# A nanobody against an archaeal helix-turn-helix regulator

A surface that mixes hydrocarbon with charge poses a double problem: a binder must cover the nonpolar side chains without depriving nearby polar groups of partners. The site considered here, on a putative helix-turn-helix transcriptional regulator from Archaea, was such a surface, with leucine and methionine lying among histidine, acidic and basic residues.

Target sequence: MTSGFLDDKFYEELAEFCKGQANPKRLKILHLLSDGEKTVGEISRMLGIPQANISQHLGYMRRAGVVKARRVGSTVYYSVADSRISEACGLISQVVADRIGITVREKAR

Starting nanobody: DVQLQASGGGSVQAGGSLRLSCVASQNIFYFGIKGWYRQVPGSQRERVALIYDDNTLYAGSVEGRFTISRDNAKNSIYLQMNNLKPEDSAVYYCRAGNWLAYWGQGTQVTVSS

The predicted pose of the binder on its target:
Amino acid sequence: MTSGFLDDKFYEELAEFCKGQANPKRLKILHLLSDGEKTVGEISRMLGIPQANISQHLGYMRRAGVVKARRVGSTVYYSVADSRISEACGLISQVVADRIGITVREKAR
Amino acid sequence: DVQLQASGGGSVQAGGSLRLSCVASQNIFYFGIKGWYRQVPGSQRERVALIYDDNTLYAGSVEGRFTISRDNAKNSIYLQMNNLKPEDSAVYYCRAGNWLAYWGQGTQVTVSS
Repeated sequence: MTSGFLDDKFYEELAEFCKGQANPKRLKILHLLSDGEKTVGEISRMLGIPQANISQHLGYMRRAGVVKARRVGSTVYYSVADSRISEACGLISQVVADRIGITVREKAR
Repeated sequence: DVQLQASGGGSVQAGGSLRLSCVASQNIFYFGIKGWYRQVPGSQRERVALIYDDNTLYAGSVEGRFTISRDNAKNSIYLQMNNLKPEDSAVYYCRAGNWLAYWGQGTQVTVSS
């Protein structure tokens, strides 16, 4: 890859992509979607957050390329745009959990 | 690392009840997505009931008949299955974990007409 110009442009794109999920509610939405596609109503029920708020976050996440939508009749199903996003978030989440002591219980000695 | 042990399967007549249990070797039902899935041979594993935080989500086909619950003190989740139908026959799997799923071994549920 050509360094310099392409590196700068690439990191701008990467930063914008990461902004699409850099929010506590959006991370919870993404976490829930790692289990499989869901409707706004299902996400709203699982998170205890009003549907209007979930829809706004999903709209932003979709424009950022973090989630995708599949329409079946009048129903829209959301999913993670790429499973590698879930894998990356999982790894980062483990780093954070280790730092604050949440996942110590998952590591056997 | 993490071991999930599912039990409580068996054979029952239609209209009967069963209670499935899943015990974790560590306190992992505290966080993340946890719940029950089922699979009929030749089909994809399907979601039955989930807990995320304190909220639940059921498959339409089992809502009103099945109840998922959690006992963090015992590192366990349960699935109370009432008014069982032949269509509920499947291998039932428990799931836990954060972004990476941990799966238990299956427990067979067979419902006869």

Residues were numbered sequentially along each chain, without an antibody numbering scheme. All structures were models, and computation alone decided whether a mutation strengthened, weakened or maintained binding. Each mutant was made from, and compared with, the best design so far, called the parent.

## The helical face around target Met46

Mutation of binder Leu57 to Ile, in CDR2, was disfavored by the calculation. Leucine had rested against target Glu42, Arg45 and Met46, whereas isoleucine lost Arg45. The two are isomers, so the cost probably lay in shape: branching next to the backbone may have kept isoleucine from reaching the arginine. Leu57 was retained.

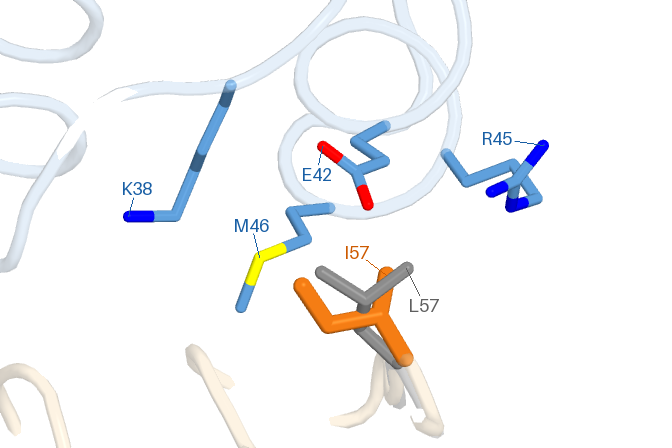
Leu57 to Ile near target Glu42, Arg45 and Met46, with the old side chain gray, the new one orange and target residues blue. Only one of the repeated predictions is pictured each time, with dashes for its possible hydrogen bonds; the discussion ignores those that don't recur across predictions.

The pair Ile33 to Trp in CDR1 and Thr56 to Tyr in CDR2 was strongly disfavored. Binder Ile33 had nestled against target His31, Leu32 and Asp35, while Thr56 only grazed target Arg45 and Met46. The mutant could not be placed reliably on the target. Crowding by an aromatic ring was a plausible cause, though neither mutation could be singled out, and both were dropped.

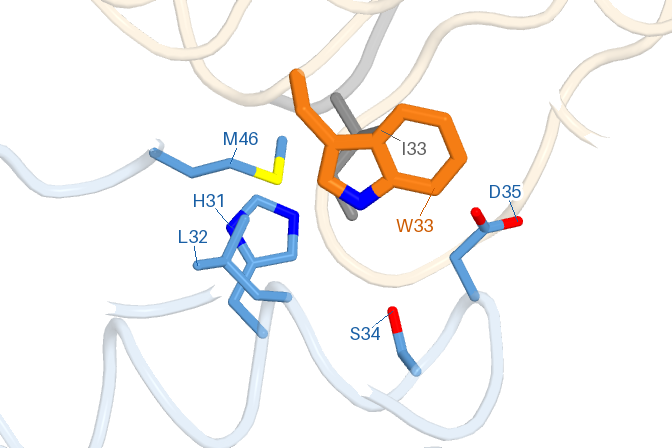
Ile33 to Trp, with target His31, Leu32, Asp35 and Met46.

## CDR1 and the target's C-terminal loop

The calculation favored Asn27 to Glu. The binder's asparagine had no persistent contact, but the glutamate formed a backbone-to-backbone hydrogen bond with target Arg105. Binder Tyr30 also met target Ile102 and Val104, and Phe31 took up contact with target His31 as Ile33 and Tyr52 lost it. Since the new bond did not involve the carboxylate, a resettling of CDR1 seemed a likelier explanation than ion pairing. This mutant became the parent.

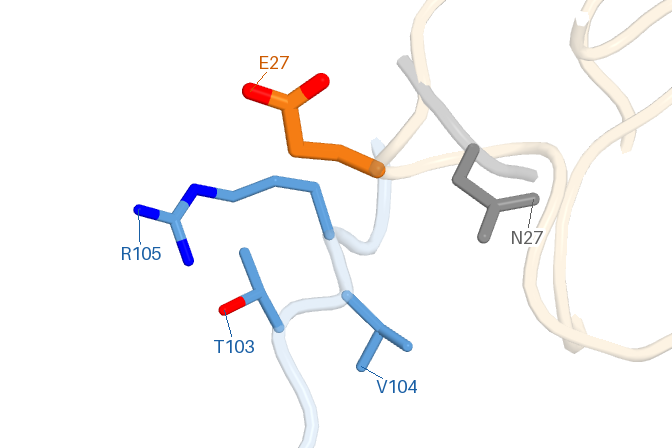
Asn27 to Glu beside target Thr103, Val104 and Arg105, with the old binder superimposed on the new pose.

A mutant combining Tyr30 to Val in CDR1 with Arg95 to Lys and Gly97 to Ser in CDR3 was favored as well. Valine gave up the tyrosine's contacts with target Ile102 and Val104. Lysine preserved the salt bridge to target Asp35 and added a hydrogen bond to its backbone, while serine touched Asp35 where glycine had offered nothing steady.

Binder Asn98 gained a hydrogen bond to target His31, although those from Glu27 to target Arg105 and from Tyr37 to target Asp35 disappeared. Closer engagement by CDR3 may have outweighed the losses, but the contributions were inseparable. All three mutations were carried forward.

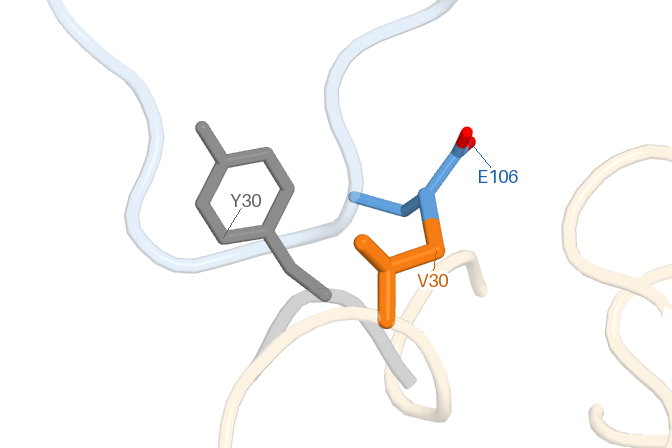
Tyr30 to Val near target Glu106, with the old binder overlaid on the new pose.

Phe31 to Ser in CDR1, together with Ile51 to Leu in CDR2, left the calculated ranking essentially unchanged. The binder's phenyl ring had leaned on target Val104, and serine merely brushed target His31. Either residue at binder position 51 was marginal to target Met46. The ring thus appeared dispensable here, perhaps helped by a new hydrogen bond from binder Ser97 to target Asp35. The parent was kept.

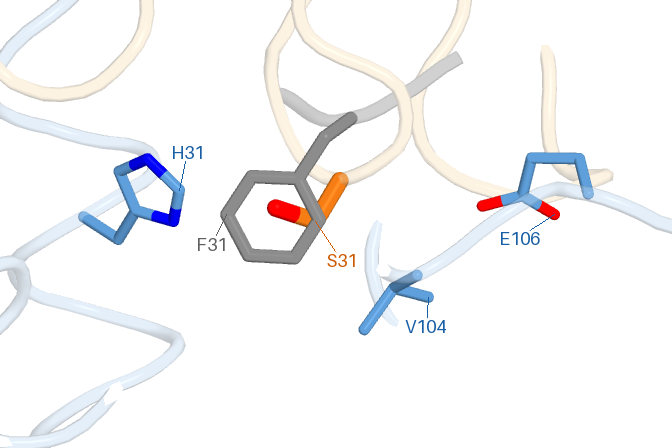
Phe31 to Ser, with target His31, Val104 and Glu106.

## CDR3, target Asp35 and the neighboring helices

Ser97 to Asp was disfavored by the calculation. The aspartate made hydrogen bonds to target His31, but brought a negative charge close to target Asp35, which serine had simply touched. Binder Lys95 lost its bond to the Asp35 backbone, and Asn98 its bond to His31. Repulsion between the carboxylates probably outweighed the gains, which included a salt bridge from binder Glu63 to target Arg45. Serine stayed.

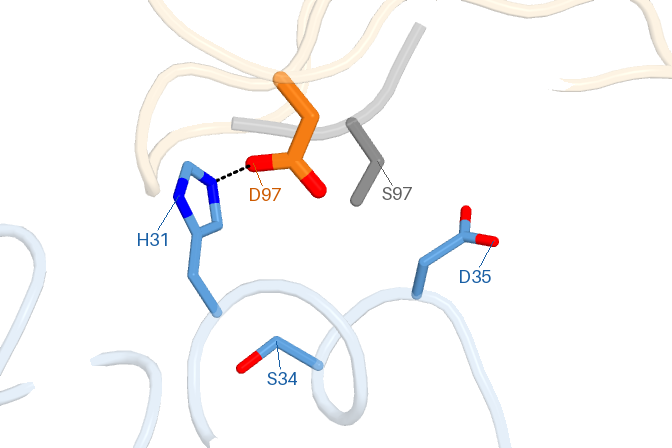
Ser97 to Asp among target His31, Ser34 and Asp35.

Asn55 to Val in CDR2, accompanied by Ser97 to Thr, was favored. Valine exchanged a hydrogen bond to the backbone of target Met46 for nonpolar contact with both Arg45 and Met46. Threonine hydrogen-bonded to target Asp35 and lay against it and Ser34, and binder Tyr52 regained contact with target Leu32. Each mutation added a little hydrocarbon without adding charge, and either could have supplied the benefit. Both entered the parent.

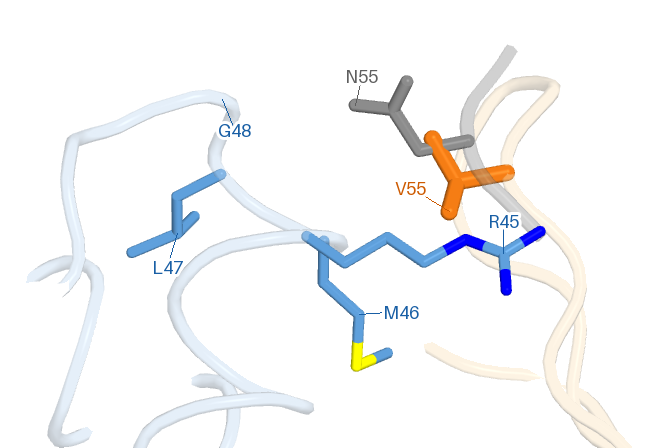
Asn55 to Val beside target Arg45, Met46 and Leu47.

The calculation also favored Asn98 to His with Leu100 to Arg, both in CDR3. Histidine maintained the hydrogen bond to target His31 and added close contact with that residue. Arginine lost the leucine's contact with target Glu87 and formed no lasting salt bridge in its place. Nearby, binder Trp99 gained a backbone hydrogen bond to target Ser34 and traded its bond to Ser93 for simple contact, while Ile33 returned to His31. The contacts pointed toward the histidine, without proving it responsible, and the pair was adopted.

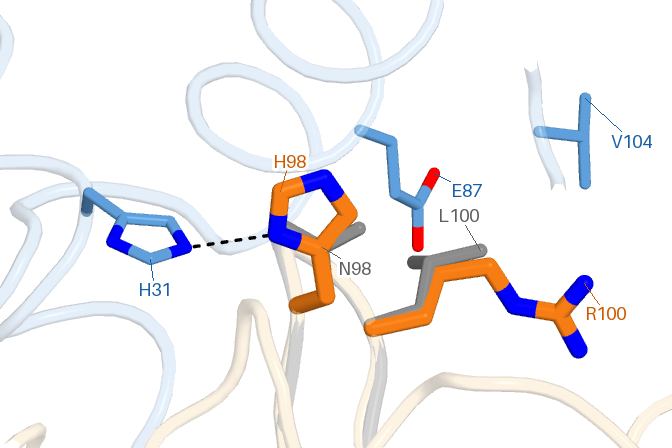
Asn98 to His and Leu100 to Arg, with target His31, Glu87 and Val104.

## The patch at target Leu32 and Met46

Ile33 to Arg with Val55 to Phe was heavily disfavored. In the parent, binder Ile33 spanned target His31, Leu32, Asp35 and Met46, and Val55 covered target Arg45 and Met46. No dependable binding arrangement emerged for the mutant. Arginine might have paired with Asp35, but would have brought a long, charged chain into a partly nonpolar site, and phenylalanine may have been too bulky. Neither was kept.

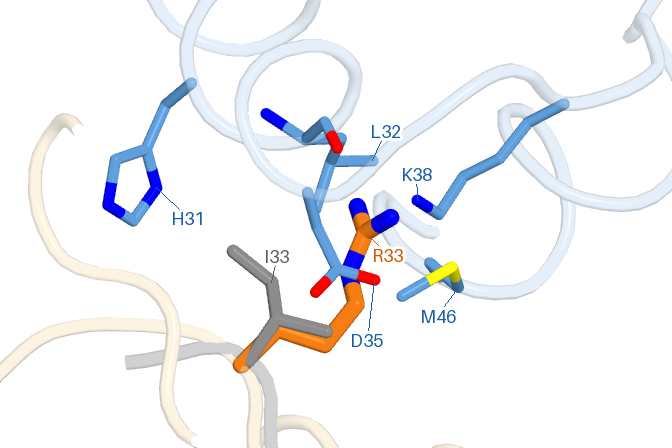
Ile33 to Arg near target His31, Leu32, Asp35 and Met46, with the mutant superimposed on the parent's pose.

The calculation was largely indifferent to Leu50 to Ile plus Tyr52 to Gln, both in CDR2. Binder Tyr52 had covered target Leu32 and Met46, which glutamine only skimmed. Isoleucine reached Met46, whereas Leu50 had sat loosely by target Asp35 and Lys38. Binder Ile33 and Leu57 lost Met46, but Phe29 gained target Val104. Gains and losses may have cancelled, and the parent stood.

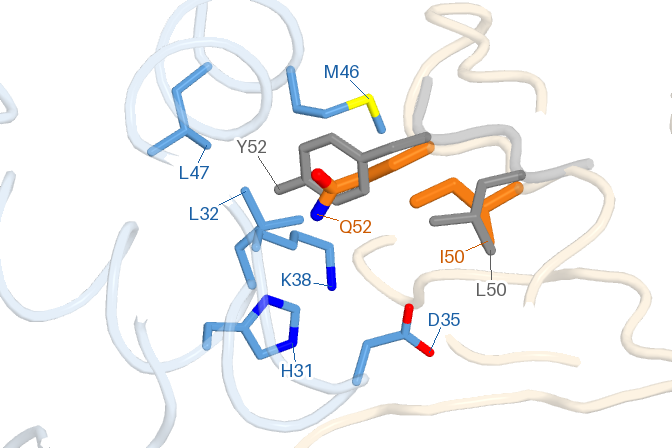
Tyr52 to Gln and Leu50 to Ile, with target Leu32, Asp35, Lys38 and Met46.

Combining Phe31 to Gly with Tyr52 to Arg was strongly disfavored. Arginine touched target Met46 and hydrogen-bonded to its backbone, but abandoned Leu32. Glycine lost even the phenylalanine's faint contacts with target His31 and Val104. The binder shifted, separating its Ile33 from His31 and its Val55 from Met46. A charge at the nonpolar patch or a more flexible CDR1 could have been responsible, and both mutations were discarded.

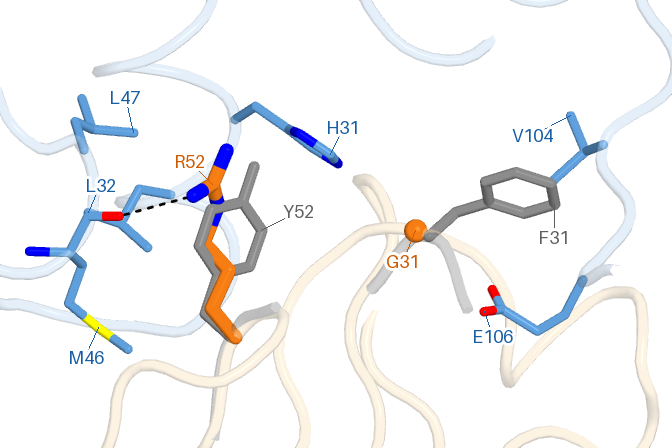
Tyr52 to Arg and Phe31 to Gly, with target His31, Leu32, Met46 and Val104.

## The edge of CDR1 and the central helices

Glu27 to Tyr was neither favored nor disfavored to any clear degree. The binder's glutamate had lain along target Arg105, and tyrosine rested on Val104 instead, while binder Trp99 lost contact with target Ser93. One loop contact apparently substituted for another, suggesting that negative charge was not essential here. Glu27 remained.

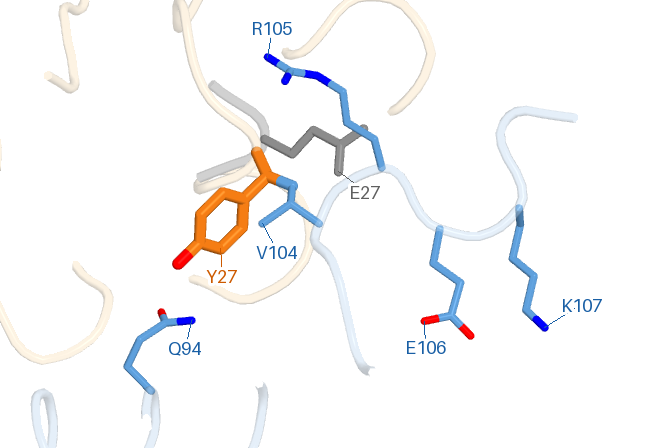
Glu27 to Tyr beside target Val104, Arg105 and Lys107.

Ile33 to Leu with Leu50 to Met was disfavored by a wide margin. Leucine held target Asp35 and Met46 but lost His31 and Leu32, while methionine reached target Lys38. Binder Trp99 also lost its backbone bond to target Ser34, though it recovered a bond to Ser93. The site may have been sensitive to the branching of isoleucine, but the methionine could have shared the blame. The parent was unchanged.

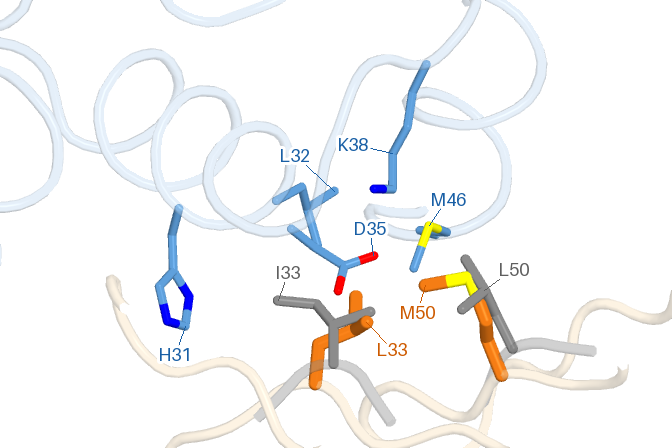
Ile33 to Leu and Leu50 to Met, with target His31, Leu32, Asp35, Lys38 and Met46.

The calculation strongly disfavored the combination of Glu27 to Asp, Leu57 to Thr and Lys95 to Arg. Aspartate no longer met target Arg105, and threonine kept only a trace of contact with target Arg45, losing Glu42 and Met46. Arginine reproduced the lysine's bonds to target Asp35. The binder moved, and its Ile33 left target His31 and Met46. The shortened side chains were the likelier culprits, consistent with the earlier cost of isoleucine at position 57. None of the three was retained.

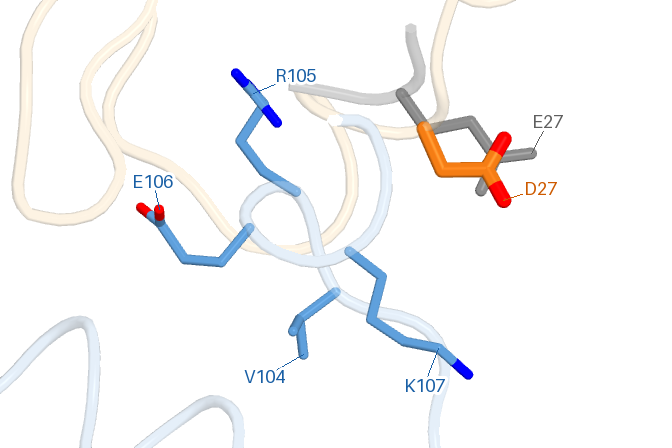
Glu27 to Asp near target Val104, Arg105 and Glu106.

On its own, Val30 to Asp was disfavored. In this parent, the binder's valine had come to rest against target Lys107 and Ala108. Aspartate found no steady partner, despite the lysine, and binder Glu27 lost target Arg105. A carboxylate that preferred water to this contact may have loosened the loop, so valine was kept.

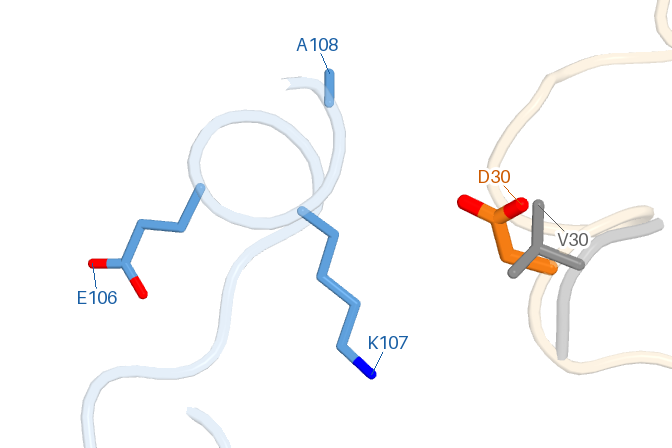
Val30 to Asp, with target Glu106, Lys107 and Ala108.

Tyr52 to Ile was sharply disfavored by the calculation. Isoleucine retained target Met46 but not Leu32. Binder Ile33 lost target His31 and Met46, and Trp99 lost its backbone bond to target Ser34. Since glutamine had been tolerated alongside Ile50, an aromatic ring was not an absolute requirement. The shorter, β-branched isoleucine may instead have lacked the reach or shape to support its neighbors. Tyr52 stayed.

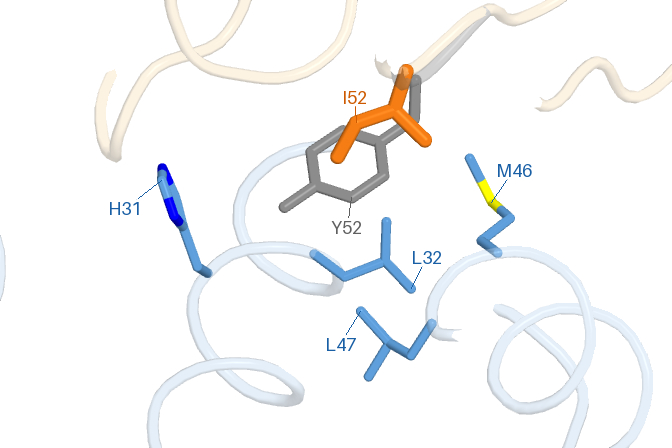
Tyr52 to Ile among target His31, Leu32, Met46 and Leu47.

## The assembled interface

The best design was the parent established by Asn98 to His and Leu100 to Arg, which also carried Glu27, Val30, Val55, Lys95 and Thr97. The calculation favored it greatly over the starting nanobody and modelled its interface with confidence.

Final nanobody: DVQLQASGGGSVQAGGSLRLSCVASQEIFVFGIKGWYRQVPGSQRERVALIYDDVTLYAGSVEGRFTISRDNAKNSIYLQMNNLKPEDSAVYYCKATHWRAYWGQGTQVTVSS

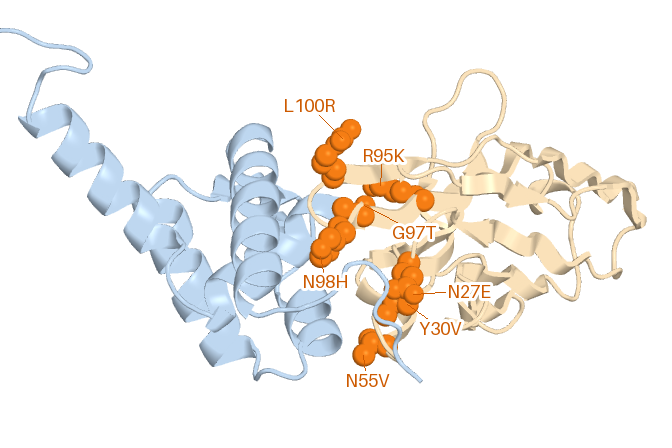
The whole complex, with the target pale blue, the binder pale orange and side chains that differ from the start as orange spheres.

The predictions favored well-fitted cover over target Leu32 and Met46, supplied by binder Ile33 and Tyr52 and extended toward target Arg45 by Val55 and Leu57. Around target Asp35 they favored a positive charge at binder position 95 and a small, neutral hydroxyl-bearing residue at 97. Binder His98 paired with target His31. Trp99, lying across target Leu30, His31, Ser86, Cys89 and Gly90, and the salt bridge from framework Arg47 to target Glu42 both belonged to the interface but were never tested by mutation. At the target's C-terminal loop, glutamate or tyrosine served at binder position 27, and valine at 30.

The predictions argued against aspartate at binder positions 30 and 97, and against isoleucine at 52 and 57. Every replacement of Ile33 was also strongly disfavored, though always alongside another mutation. Overall, they favored side chains that fitted the helices closely over those that merely added bulk, charge or hydrogen bonds.